# A nanobody against a DUF1499 domain: what each side-chain change did

The target is a DUF1499 domain-containing protein from the PVC group of bacteria, a member of a family named for its unknown function. The binder is a nanobody of 122 residues, numbered here straight along the chain rather than by an antibody scheme. Everything below, structures and outcomes alike, was computed by a model, and no binding was measured.

Target sequence: MCAQTFNSSRGVGLHDGRLTPCPSSPNCVCSQDADAAHAIAPLAFRGTAADAMRVLKQVLAGQPRVRVISETPNYLHAEFRTPLCRFVDDVEFLVMESEHVIHVRSASRVGYSDLGTNRRRVEALRREFAAVNR

Starting nanobody: QVQLQESGGGLVQAGGSLRLSCAAAGRIFSISLMGWFRQAPGKEREFVGTMDWGDGITYYADSVKGRFIISRDNAKNTVYLQMNSLKPEDTAVYYCAAYVVDASRGGSKYYWGQGTQVTVSS

Predicted structure:
């Protein structure tokens, strides 16, 4: 069923305060990656890091099939599941106060190509976040 | 590679105004975010404001909201900071910062300008 068929989340978590670089497969985007195949813009925000985290959780709570897995004052990991529960994507957010942005990573656990799903997800979240964080 | 060049800094009396400019130059690139930070002597660099280049929405630090206005000239890849009602505590080096996607060199990067001094005298 929708059980945790794939418990391991490749590269989830912070290493030296940074998101994990994307693997070579095209089913990952990360705002801290430099290469064009995986790069994506970070999110802009106003206010404090705490304000950014509060708004982010509000946006995620409004999304279907999303579960927040872990969070700290500046980091959040959520799972996004497809409607058929066959695939799980990991979405991570890192508030970086020195740049005043939210870095984001969105990656599929399985498969090779995501047909642009992770990139479209981040862009949709960007729009929802901006609508709330004005 | 992209370079950011600030201009418009200087000395101004409290209550006065200044307008800073920052232009992004380079080969094939697109701007995602572009804005301003500042650093006063002995303090950490702090956020002033930024613009999301996609939708034009601006974000400001509370200390400057209502007094500073970010605008752009999209055709010139230039962001502006109109600073009004200046106070001595606005004295700082102002840095332009941009998040840029450089398709020709395989990457996204956060670029910083060299900074321009703004001094507000009482």
């Amino acid at each position: 069923m929708c059980a945790q068929t794939f418990n391991s989340s490749r590269g989830v978590g912070l290493h030296d305060g940074r998101l994990t670089p994307c693997p070579s497969s095209p089913n990952c985007v990360c705002s801290q990656d430099a290469d064009a195949a995986h790069a994506i813009a970070p999110l802009a925000f106003r206010g404090t890091a705490a304000d950014a985290m509060r708004v982010l959780k509000q946006v995620l709570a409004g999304q279907p099939r999303v579960r927040v897995i872990s969070e700290t004052p500046n980091y959040l990991h959520a799972e996004f599941r497809t409607p058929l529960c066959r695939f799980v994507d990991d979405v991570e957010f890192l508030v970086m106060e020195s740049e005043h942005v939210i870095h984001v990573r969105s990656a599929s656990r399985v498969g090779y190509s995501d047909l642009g799903t992770n990139r479209r997800r981040v862009e949709a979240l960007r729009r929802e976040f901006a609508a709330v964080n004005r | 590679q992209v370079q950011l060049q600030e201009s418009g800094g200087g000395l101004v009396q409290a209550g006065g105004s200044l307008r800073l400019s920052c232009a992004a130059a380079g080969r094939i690139f697109s701007i995602s975010l572009m804005g301003w930070f500042r650093q006063a002597p002995g303090k950490e660099r702090e956020f002033v404001g930024t613009m999301d280049w996609g939708d034009g929405i601006t974000y400001y630090a509370d200390s400057v909201k209502g007094r500073f206005i970010i605008s752009r000239d999209n055709a010139k890849n230039t962001v502006y900071l109109q600073m009004n009602s200046l106070k001595p505590e606005d004295t700082a080096v102002y840095y332009c910062a941009a998040y840029v996607v450089d398709a020709s060199r395989g990457g996204s990067k956060y670029y910083w300008g060299q900074g321009t001094q703004v001094t507000v005298s009482s």

In the starting model, the nanobody sat against a mostly nonpolar target loop running from Ser31 to Arg46, and against the neighboring Glu99 and His100. From CDR1, binder Leu33 packed on target Ala44. From CDR2, binder Tyr59 covered Ala44, Phe45 and Arg46, while Ile57 lay on Arg134. In CDR3, binder Tyr99 packed on Pro42 and hydrogen-bonded to the backbone of Ser31, Tyr110 met Glu99, and Gly106, Gly107 and Ser108 paired backbone to backbone with Ala34 and Asp35. Two framework residues, Phe37 and Phe47, rested on His100, with Phe37 also touching Glu99.

## 1. Asp102 to Thr

This variant carried one swap in CDR3, Asp102 to Thr, and its predicted binding was improved. Asp102 had made no lasting contact with the target, and Thr102 only grazed target Ala34, so contacts explain little. Losing a negative charge close to a target loop that carries Asp33 and Asp35 may have helped. Thr102 was carried into the new baseline.

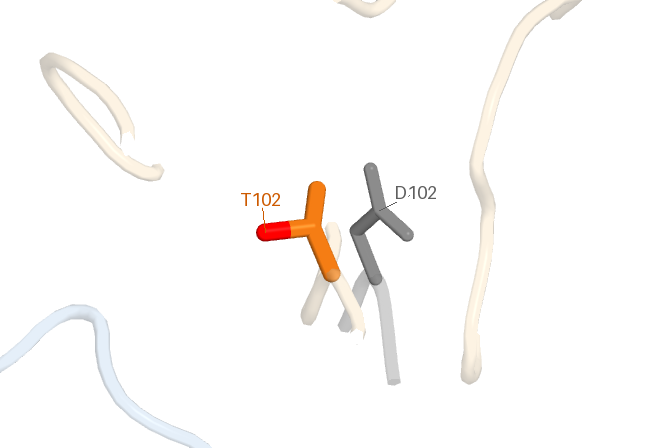
Close-up of binder Asp102 to Thr, with the old side chain in gray and the new one in orange; no target residue, which would be blue, is close enough to be drawn. Throughout, dashed lines are the polar contacts of just the one model drawn; the text counts only contacts that most of the models share.

## 2. Leu33 to Met

Here CDR1 Leu33 became Met, and the model rated the variant less likely to bind. Leu33 had packed on target Ala44; Met33 reached more of the surface, touching Pro42, Ala44 and Val101. Other binder residues gained contacts too, including Phe29 on target Ala36. The contacts therefore don't explain the drop, though a longer, more flexible side chain may simply have fitted less well. Leu33 stayed in the baseline.

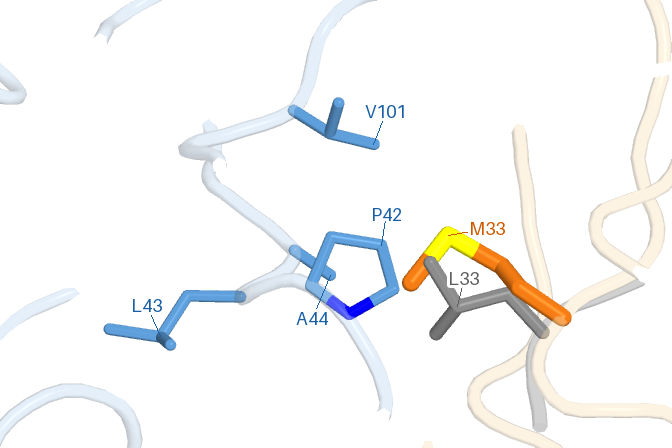
Close-up of binder Leu33 to Met, with target Pro42, Leu43, Ala44 and Val101.

## 3. Asp52 to Asn, Ile57 to Leu, Tyr99 to Ala and Gly106 to Ile

Four swaps came together, two in CDR2 and two in CDR3, and predicted binding was greatly reduced. In the baseline, Tyr99 packed on target Pro42, Val101 and His103 and hydrogen-bonded to Glu99 and His103. Ile57 packed on Arg134, while Asp52 and Gly106 made only light contact with Arg126 and Ala34. The model could not place the variant with confidence. Losing the Tyr99 ring is a plausible cause, but this variant alone cannot separate the four swaps. The baseline was unchanged.

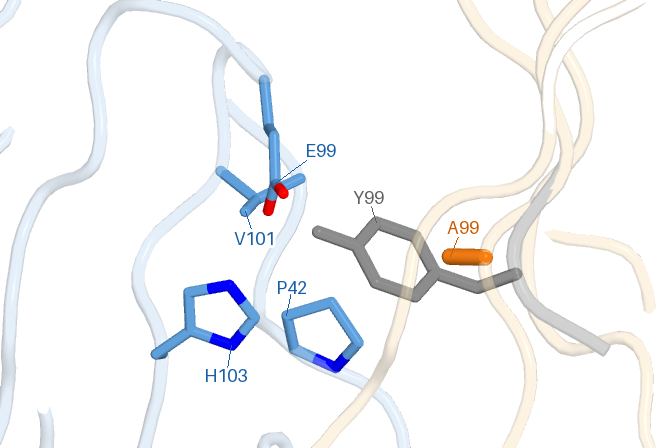
Close-up of binder Tyr99 to Ala, the variant laid onto the earlier design's pose, with target Pro42, Glu99, Val101 and His103.

## 4. Ile57 to Lys

With CDR2 Ile57 changed to Lys, the variant was far less likely to bind, by the model. Ile57 had packed on target Arg134, whereas Lys57 hydrogen-bonded to the backbone of Ala130. That new bond did not make up for the change, perhaps because Lys put a second positive charge near Arg134. Ile57 was kept.

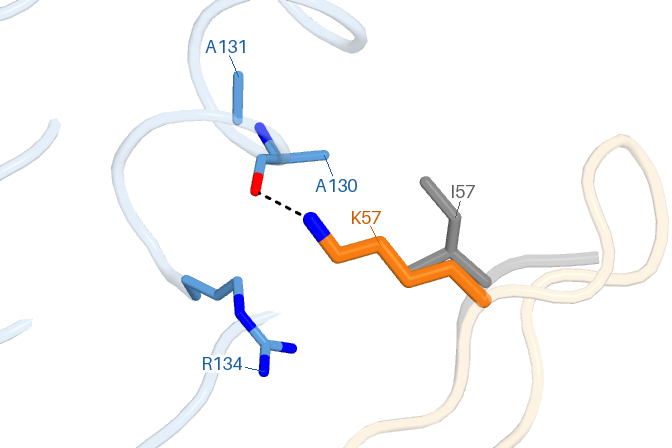
Close-up of binder Ile57 to Lys, with target Ala130, Ala131 and Arg134.

## 5. Tyr99 to Ser

The single swap of CDR3 Tyr99 to Ser left predicted binding much reduced. Tyr99 had packed on target Pro42, Val101 and His103, with hydrogen bonds to Glu99 and His103. Ser keeps a hydroxyl but has no ring, and the model found no placement it trusted. The likely reason is the lost aromatic bulk. Tyr99 remained in the baseline.

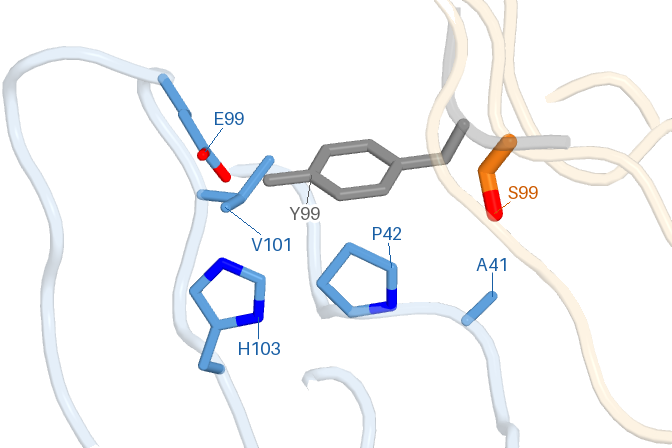
Close-up of binder Tyr99 to Ser, with target Ala41, Pro42, Glu99, Val101 and His103.

## 6. Thr50 to Tyr

For CDR2 Thr50 to Tyr, predicted binding was essentially unchanged. Thr50 had hardly met target Ala44. Tyr50 packed on target His100 and Val101 and hydrogen-bonded to the backbone of Glu99, and binder Phe29 and Val101 picked up contacts with target Ala36 and Ala39. Why so many added contacts brought no predicted gain is not clear from the model. With no improvement, the baseline kept Thr50.

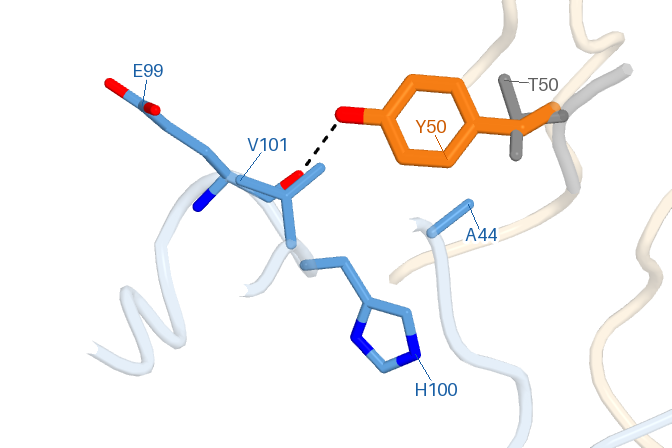
Close-up of binder Thr50 to Tyr, with target Ala44, Glu99, His100 and Val101.

## 7. Tyr99 to Asn

Tyr99 to Asn made the variant much less likely to bind, by the model. Asn99 still packed on target Pro42, but the contacts with Val101 and His103 were gone, as were the hydrogen bonds to Glu99 and His103. The nanobody shifted, and backbone pairings appeared from binder Arg105 to target Ala36 and from Gly107 to Ala34. A small polar side chain probably could not replace the aromatic ring on this largely nonpolar patch. Tyr99 stayed.

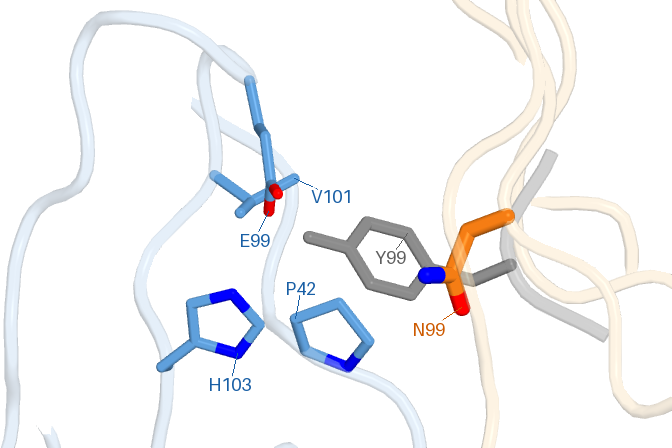
Close-up of binder Tyr99 to Asn, with target Pro42, Glu99, Val101 and His103.

## 8. Ser32 to Tyr, Ile57 to Val, Tyr99 to Gln and Gly106 to Val

This variant combined a CDR1 swap, a CDR2 swap and two in CDR3; predicted binding was greatly reduced. Ser32 and Gly106 had made only slight contact with target Ala41 and Ala34, while Ile57 packed on Arg134 and Tyr99 held its place on Pro42, Val101 and His103. None of the new side chains was placed reliably. Gln is polar and lacks a ring, which may have counted against it, but the four effects cannot be separated. No swap was carried forward.

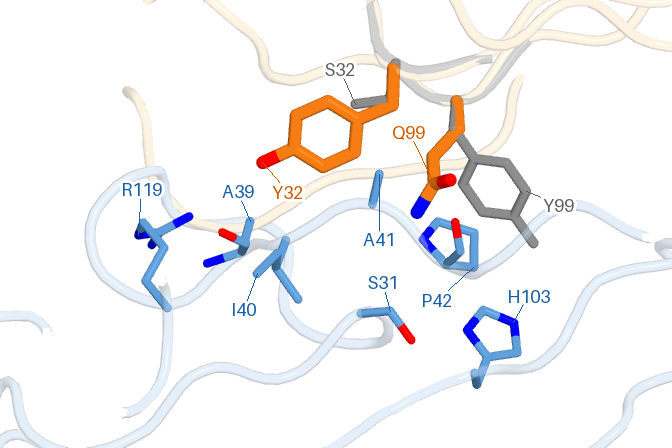
Close-up of binder Tyr99 to Gln and Ser32 to Tyr, the variant laid onto the earlier design's pose, with target Ser31, Ala39, Ile40, Ala41, Pro42, His103 and Arg119.

## 9. Tyr110 to Ala

Trimming CDR3 Tyr110 to Ala gave a large drop in predicted binding. Both side chains packed on target Glu99, but Ala offers far less surface. The nanobody also moved in the model, and binder Ile57 lost its contact with Arg134. The loss of aromatic bulk is the simplest explanation. The baseline kept Tyr110.

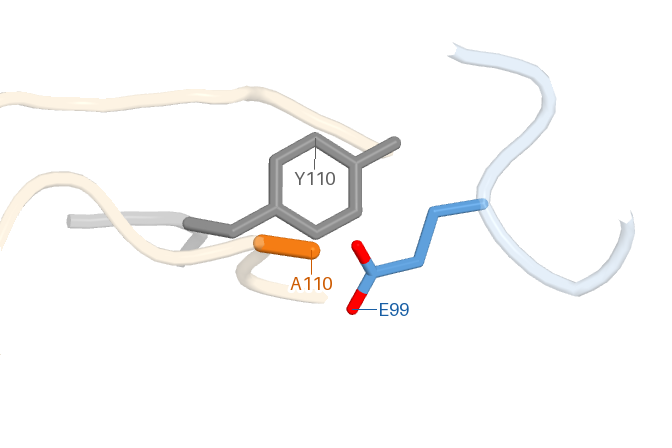
Close-up of binder Tyr110 to Ala, with target Glu99.

## 10. Leu33 to Asp

When CDR1 Leu33 was replaced by Asp, the variant became far less likely to bind, by the model. Leu33 had packed on target Ala44, and Asp33 had no dependable placement. A negative charge probably suits this nonpolar spot poorly. Leu33 was retained.

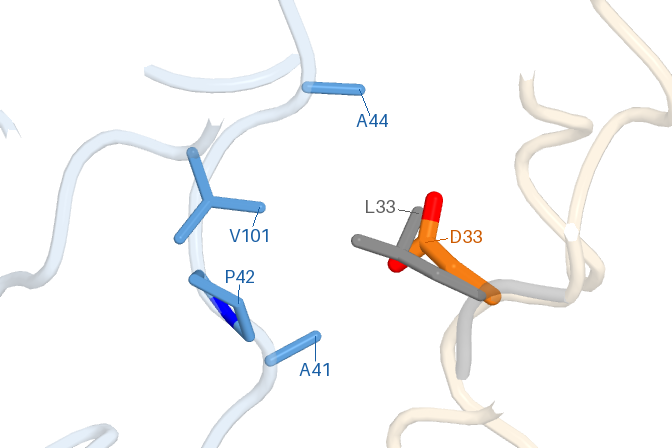
Close-up of binder Leu33 to Asp, the variant laid onto the earlier design's pose, with target Ala41, Pro42, Ala44 and Val101.

## 11. Tyr99 to Ala

This variant tested Tyr99 to Ala on its own, and predicted binding was much reduced. The swap removed the side chain that had packed on target Pro42, Val101 and His103 and bonded to Glu99 and His103, and the model lost confidence in the complex. The swap is thus enough by itself to cause a large predicted loss, which fits a need for the ring. Tyr99 stayed in the baseline.

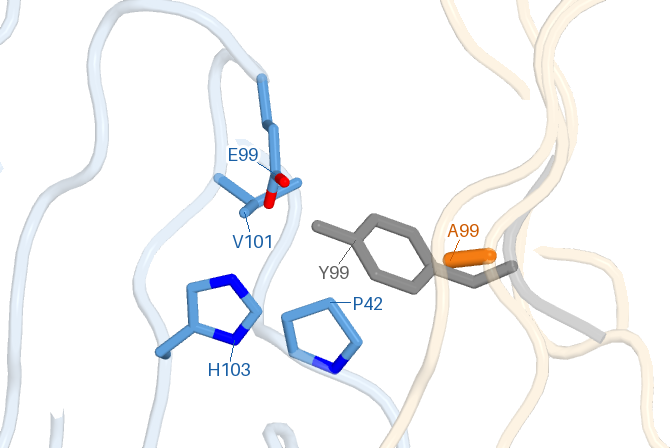
Close-up of binder Tyr99 to Ala, the variant laid onto the earlier design's pose, with target Pro42, Glu99, Val101 and His103.

## 12. Tyr59 to Asn

CDR2 Tyr59 to Asn also left the variant far less likely to bind, by the model. Tyr59 had covered target Ala44, Phe45 and Arg46; Asn59 kept only Arg46. The pose shifted, and it gained a salt bridge from binder Asp52 to target Arg126 and backbone pairings from Gly107 and Ser108 to Ala34. Those gains evidently did not compensate, perhaps because Asn is too small and polar to cover Ala44 and Phe45. Tyr59 was kept.

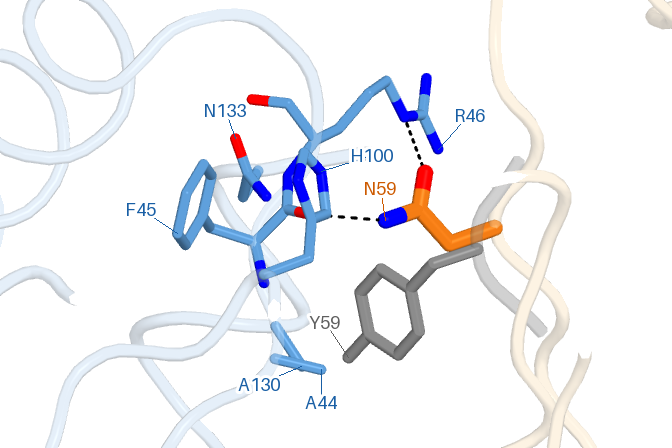
Close-up of binder Tyr59 to Asn, with target Ala44, Phe45, Arg46, His100, Ala130 and Asn133.

## 13. Tyr110 to Gly

With Tyr110 changed to Gly, predicted binding fell sharply. Gly110 has no side chain, and the packing on target Glu99 disappeared. As with Ala at this position, the pose moved and binder Ile57 came away from Arg134. The missing bulk is again the likely reason, and Tyr110 remained.

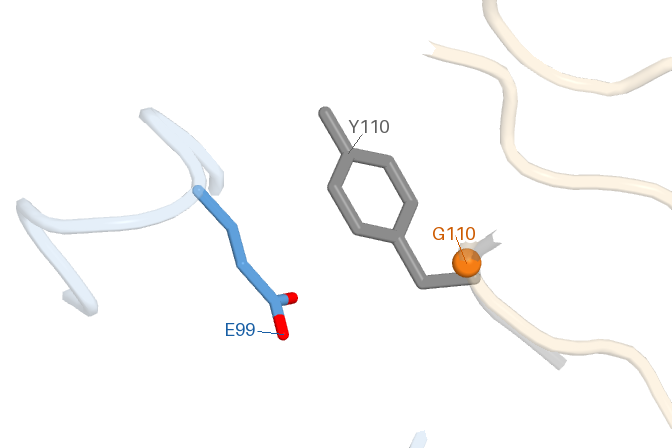
Close-up of binder Tyr110 to Gly, with target Glu99.

## 14. Tyr110 to Trp

Tyr110 to Trp improved predicted binding. Trp110 packed on target Glu99, as Tyr110 had, and added a hydrogen bond to it. In the shifted pose, the backbone of binder Thr58 bonded to Arg46, binder Val101 packed on Ala39 and Ile40, and binder Lys65 no longer crowded the like-charged Arg46. Contacts from Phe37 to His100 and from Ile57 to Arg134 were lost. The larger aromatic side chain probably helped. Trp110 joined Thr102 in the new baseline.

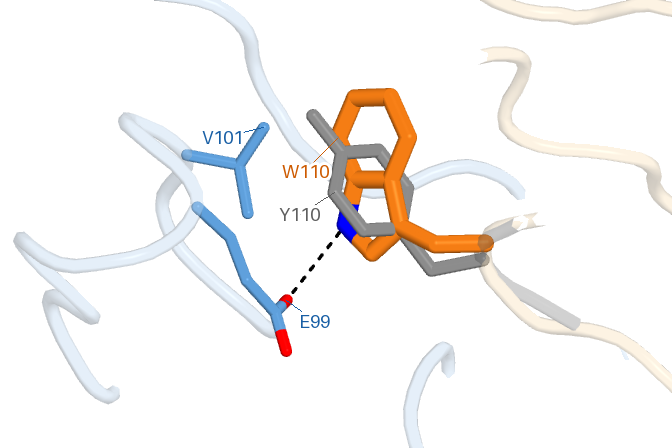
Close-up of binder Tyr110 to Trp, with target Glu99 and Val101.

## 15. Leu33 to Ile, Tyr99 to Phe, Val101 to Leu and Thr102 to Gly

One CDR1 swap and three in CDR3 were made together, and the model rated the variant more likely to bind. Ile33 packed on target Pro42 where Leu33 had packed on Ala44. Phe99 kept the packing on Pro42 and His103 but gave up the hydrogen bond to the backbone of Ser31. Leu101 stayed on Ile40 and Ala41, losing Ala39, and Gly102 lightly touched Ala34, Asp35, Ala36 and Ala39. Nonpolar side chains suit this patch, but the gain cannot be assigned to any one swap. All four entered the baseline, with Gly102 replacing Thr102.

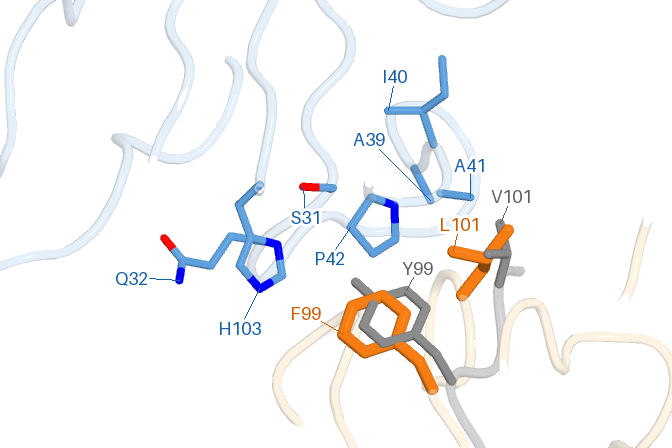
Close-up of binder Tyr99 to Phe and Val101 to Leu, with target Ser31, Gln32, Ala39, Ile40, Ala41, Pro42 and His103.

## 16. Ser32 to Glu, Ile57 to Thr, Thr58 to Ser and Tyr59 to His

Four swaps in CDR1 and CDR2 left predicted binding greatly reduced. Tyr59 had packed on target Ala44, Phe45 and Arg46, and the backbone of Thr58 had bonded to Arg46; Ser32 and Ile57 had made only passing contact. The model gave no trustworthy placement for the variant. His59 is smaller than Tyr, which may have mattered, but the swaps were not separated. The baseline stood.

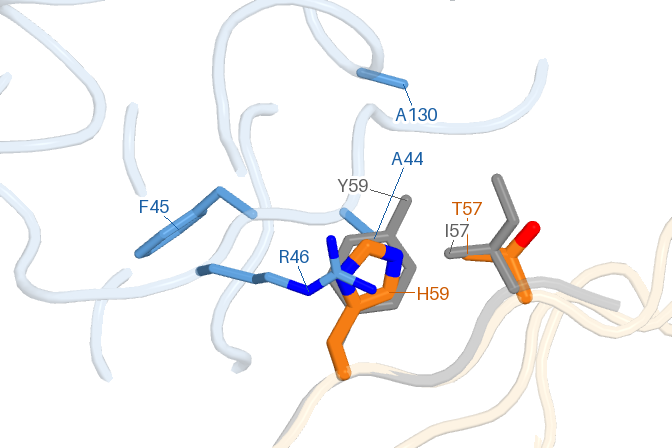
Close-up of binder Tyr59 to His and Ile57 to Thr, the variant laid onto the earlier design's pose, with target Ala44, Phe45, Arg46 and Ala130.

## 17. Tyr59 to Gly, Leu101 to Val, Gly106 to Tyr and Ser108 to Phe

This combination of one CDR2 swap and three in CDR3 was far less likely to bind, by the model. It removed the Tyr59 side chain from target Ala44, Phe45 and Arg46, and shortened Leu101, which had packed on Ile40 and Ala41. It also replaced Ser108, whose side chain had hydrogen-bonded to the backbone of Ala34 and whose backbone had paired with Asp33 and Ala34. No confident complex emerged. Losing Tyr59 may have contributed, but the blame cannot be divided. None of the swaps was kept.

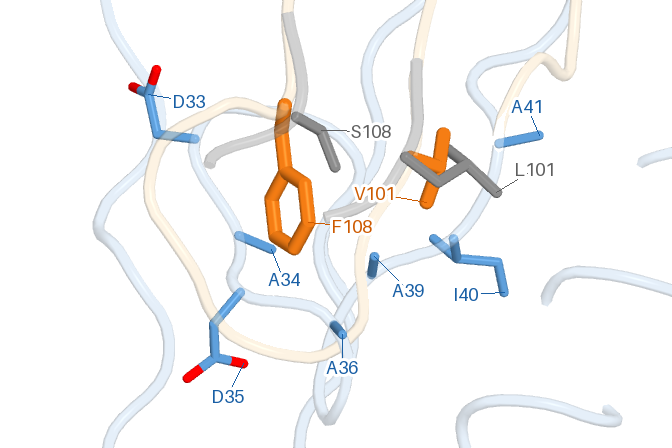
Close-up of binder Ser108 to Phe and Leu101 to Val, the variant laid onto the earlier design's pose, with target Asp33, Ala34, Asp35, Ala36, Ala39, Ile40 and Ala41.

## 18. Ser32 to Arg, Phe99 to Gly, Gly102 to Asn and Ser108 to Thr

With these four swaps, one in CDR1 and three in CDR3, predicted binding was much reduced. Phe99 had packed on target Pro42 and His103, and Gly99 has no side chain to do so. Ser108 had bonded to Ala34, while Ser32 and Gly102 had touched the target only lightly. The model again could not settle the complex. The missing ring at 99 is a reasonable suspect, though not an isolated one. The baseline was unchanged.

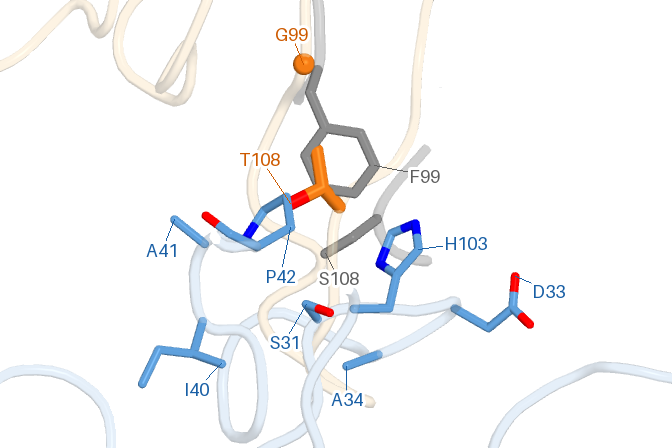
Close-up of binder Ser108 to Thr and Phe99 to Gly, the variant laid onto the earlier design's pose, with target Ser31, Asp33, Ala34, Ile40, Ala41, Pro42 and His103.

## The final design

The best design overall was the variant from section 15. It differs from the start by Leu33 to Ile, Tyr99 to Phe, Val101 to Leu, Asp102 to Gly and Tyr110 to Trp. By the model, it is far more likely to bind than the starting nanobody, and its interface is predicted with confidence.

Final nanobody: QVQLQESGGGLVQAGGSLRLSCAAAGRIFSISIMGWFRQAPGKEREFVGTMDWGDGITYYADSVKGRFIISRDNAKNTVYLQMNSLKPEDTAVYYCAAFVLGASRGGSKWYWGQGTQVTVSS

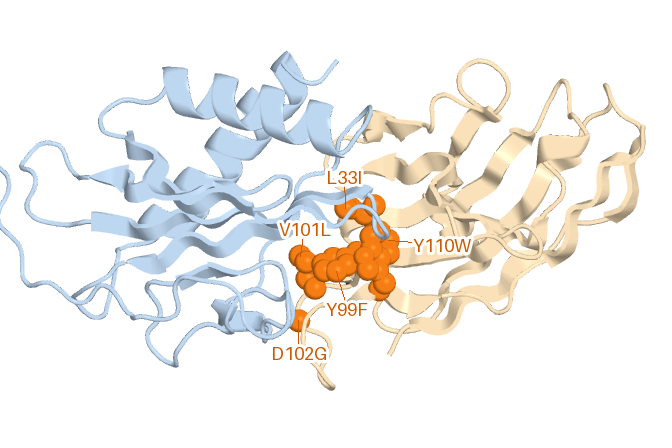
The whole final complex, with the target in pale blue, the binder in pale orange, and the side chains that differ from the start as orange spheres.

## What this target wants from a binder

The predictions favor a binder that lays aromatic and nonpolar side chains along the target loop from Ile40 to Arg46 and beside Glu99. Position 99 needs an aromatic ring over Pro42 and His103. Ala, Ser and Asn each cost a great deal there when tested alone, and Gln and Gly appeared only in failing combinations. Phe was accepted within an improved combination, so the Tyr hydroxyl seems dispensable.

Position 110 favors a large aromatic against Glu99: Trp was predicted better than Tyr, and Ala and Gly much worse. At 59, Tyr covers Ala44, Phe45 and Arg46. Asn alone was much worse, while His and Gly were tested only alongside other swaps.

Position 33 favors a compact nonpolar side chain. Met was worse and Asp far worse, while Ile came in with an improved group. Leu101 belongs to that same group, so its own share is unknown. At 102, removing Asp helped, and Gly was later accepted in company.

Position 57 should not carry Lys. Its contact with Arg134 seems less essential, since Trp110 improved the prediction even as that contact was lost. Gly106 and Ser108 are best left alone for now, because every variant that changed them did badly, though always with other swaps present.

Finally, extra contacts are no guarantee. Tyr50 and Met33 both gained them without any predicted benefit. For this target, the predictions favor keeping the aromatic side chains at 59, 99 and 110 in place, and avoiding small or polar replacements there and charge at 33.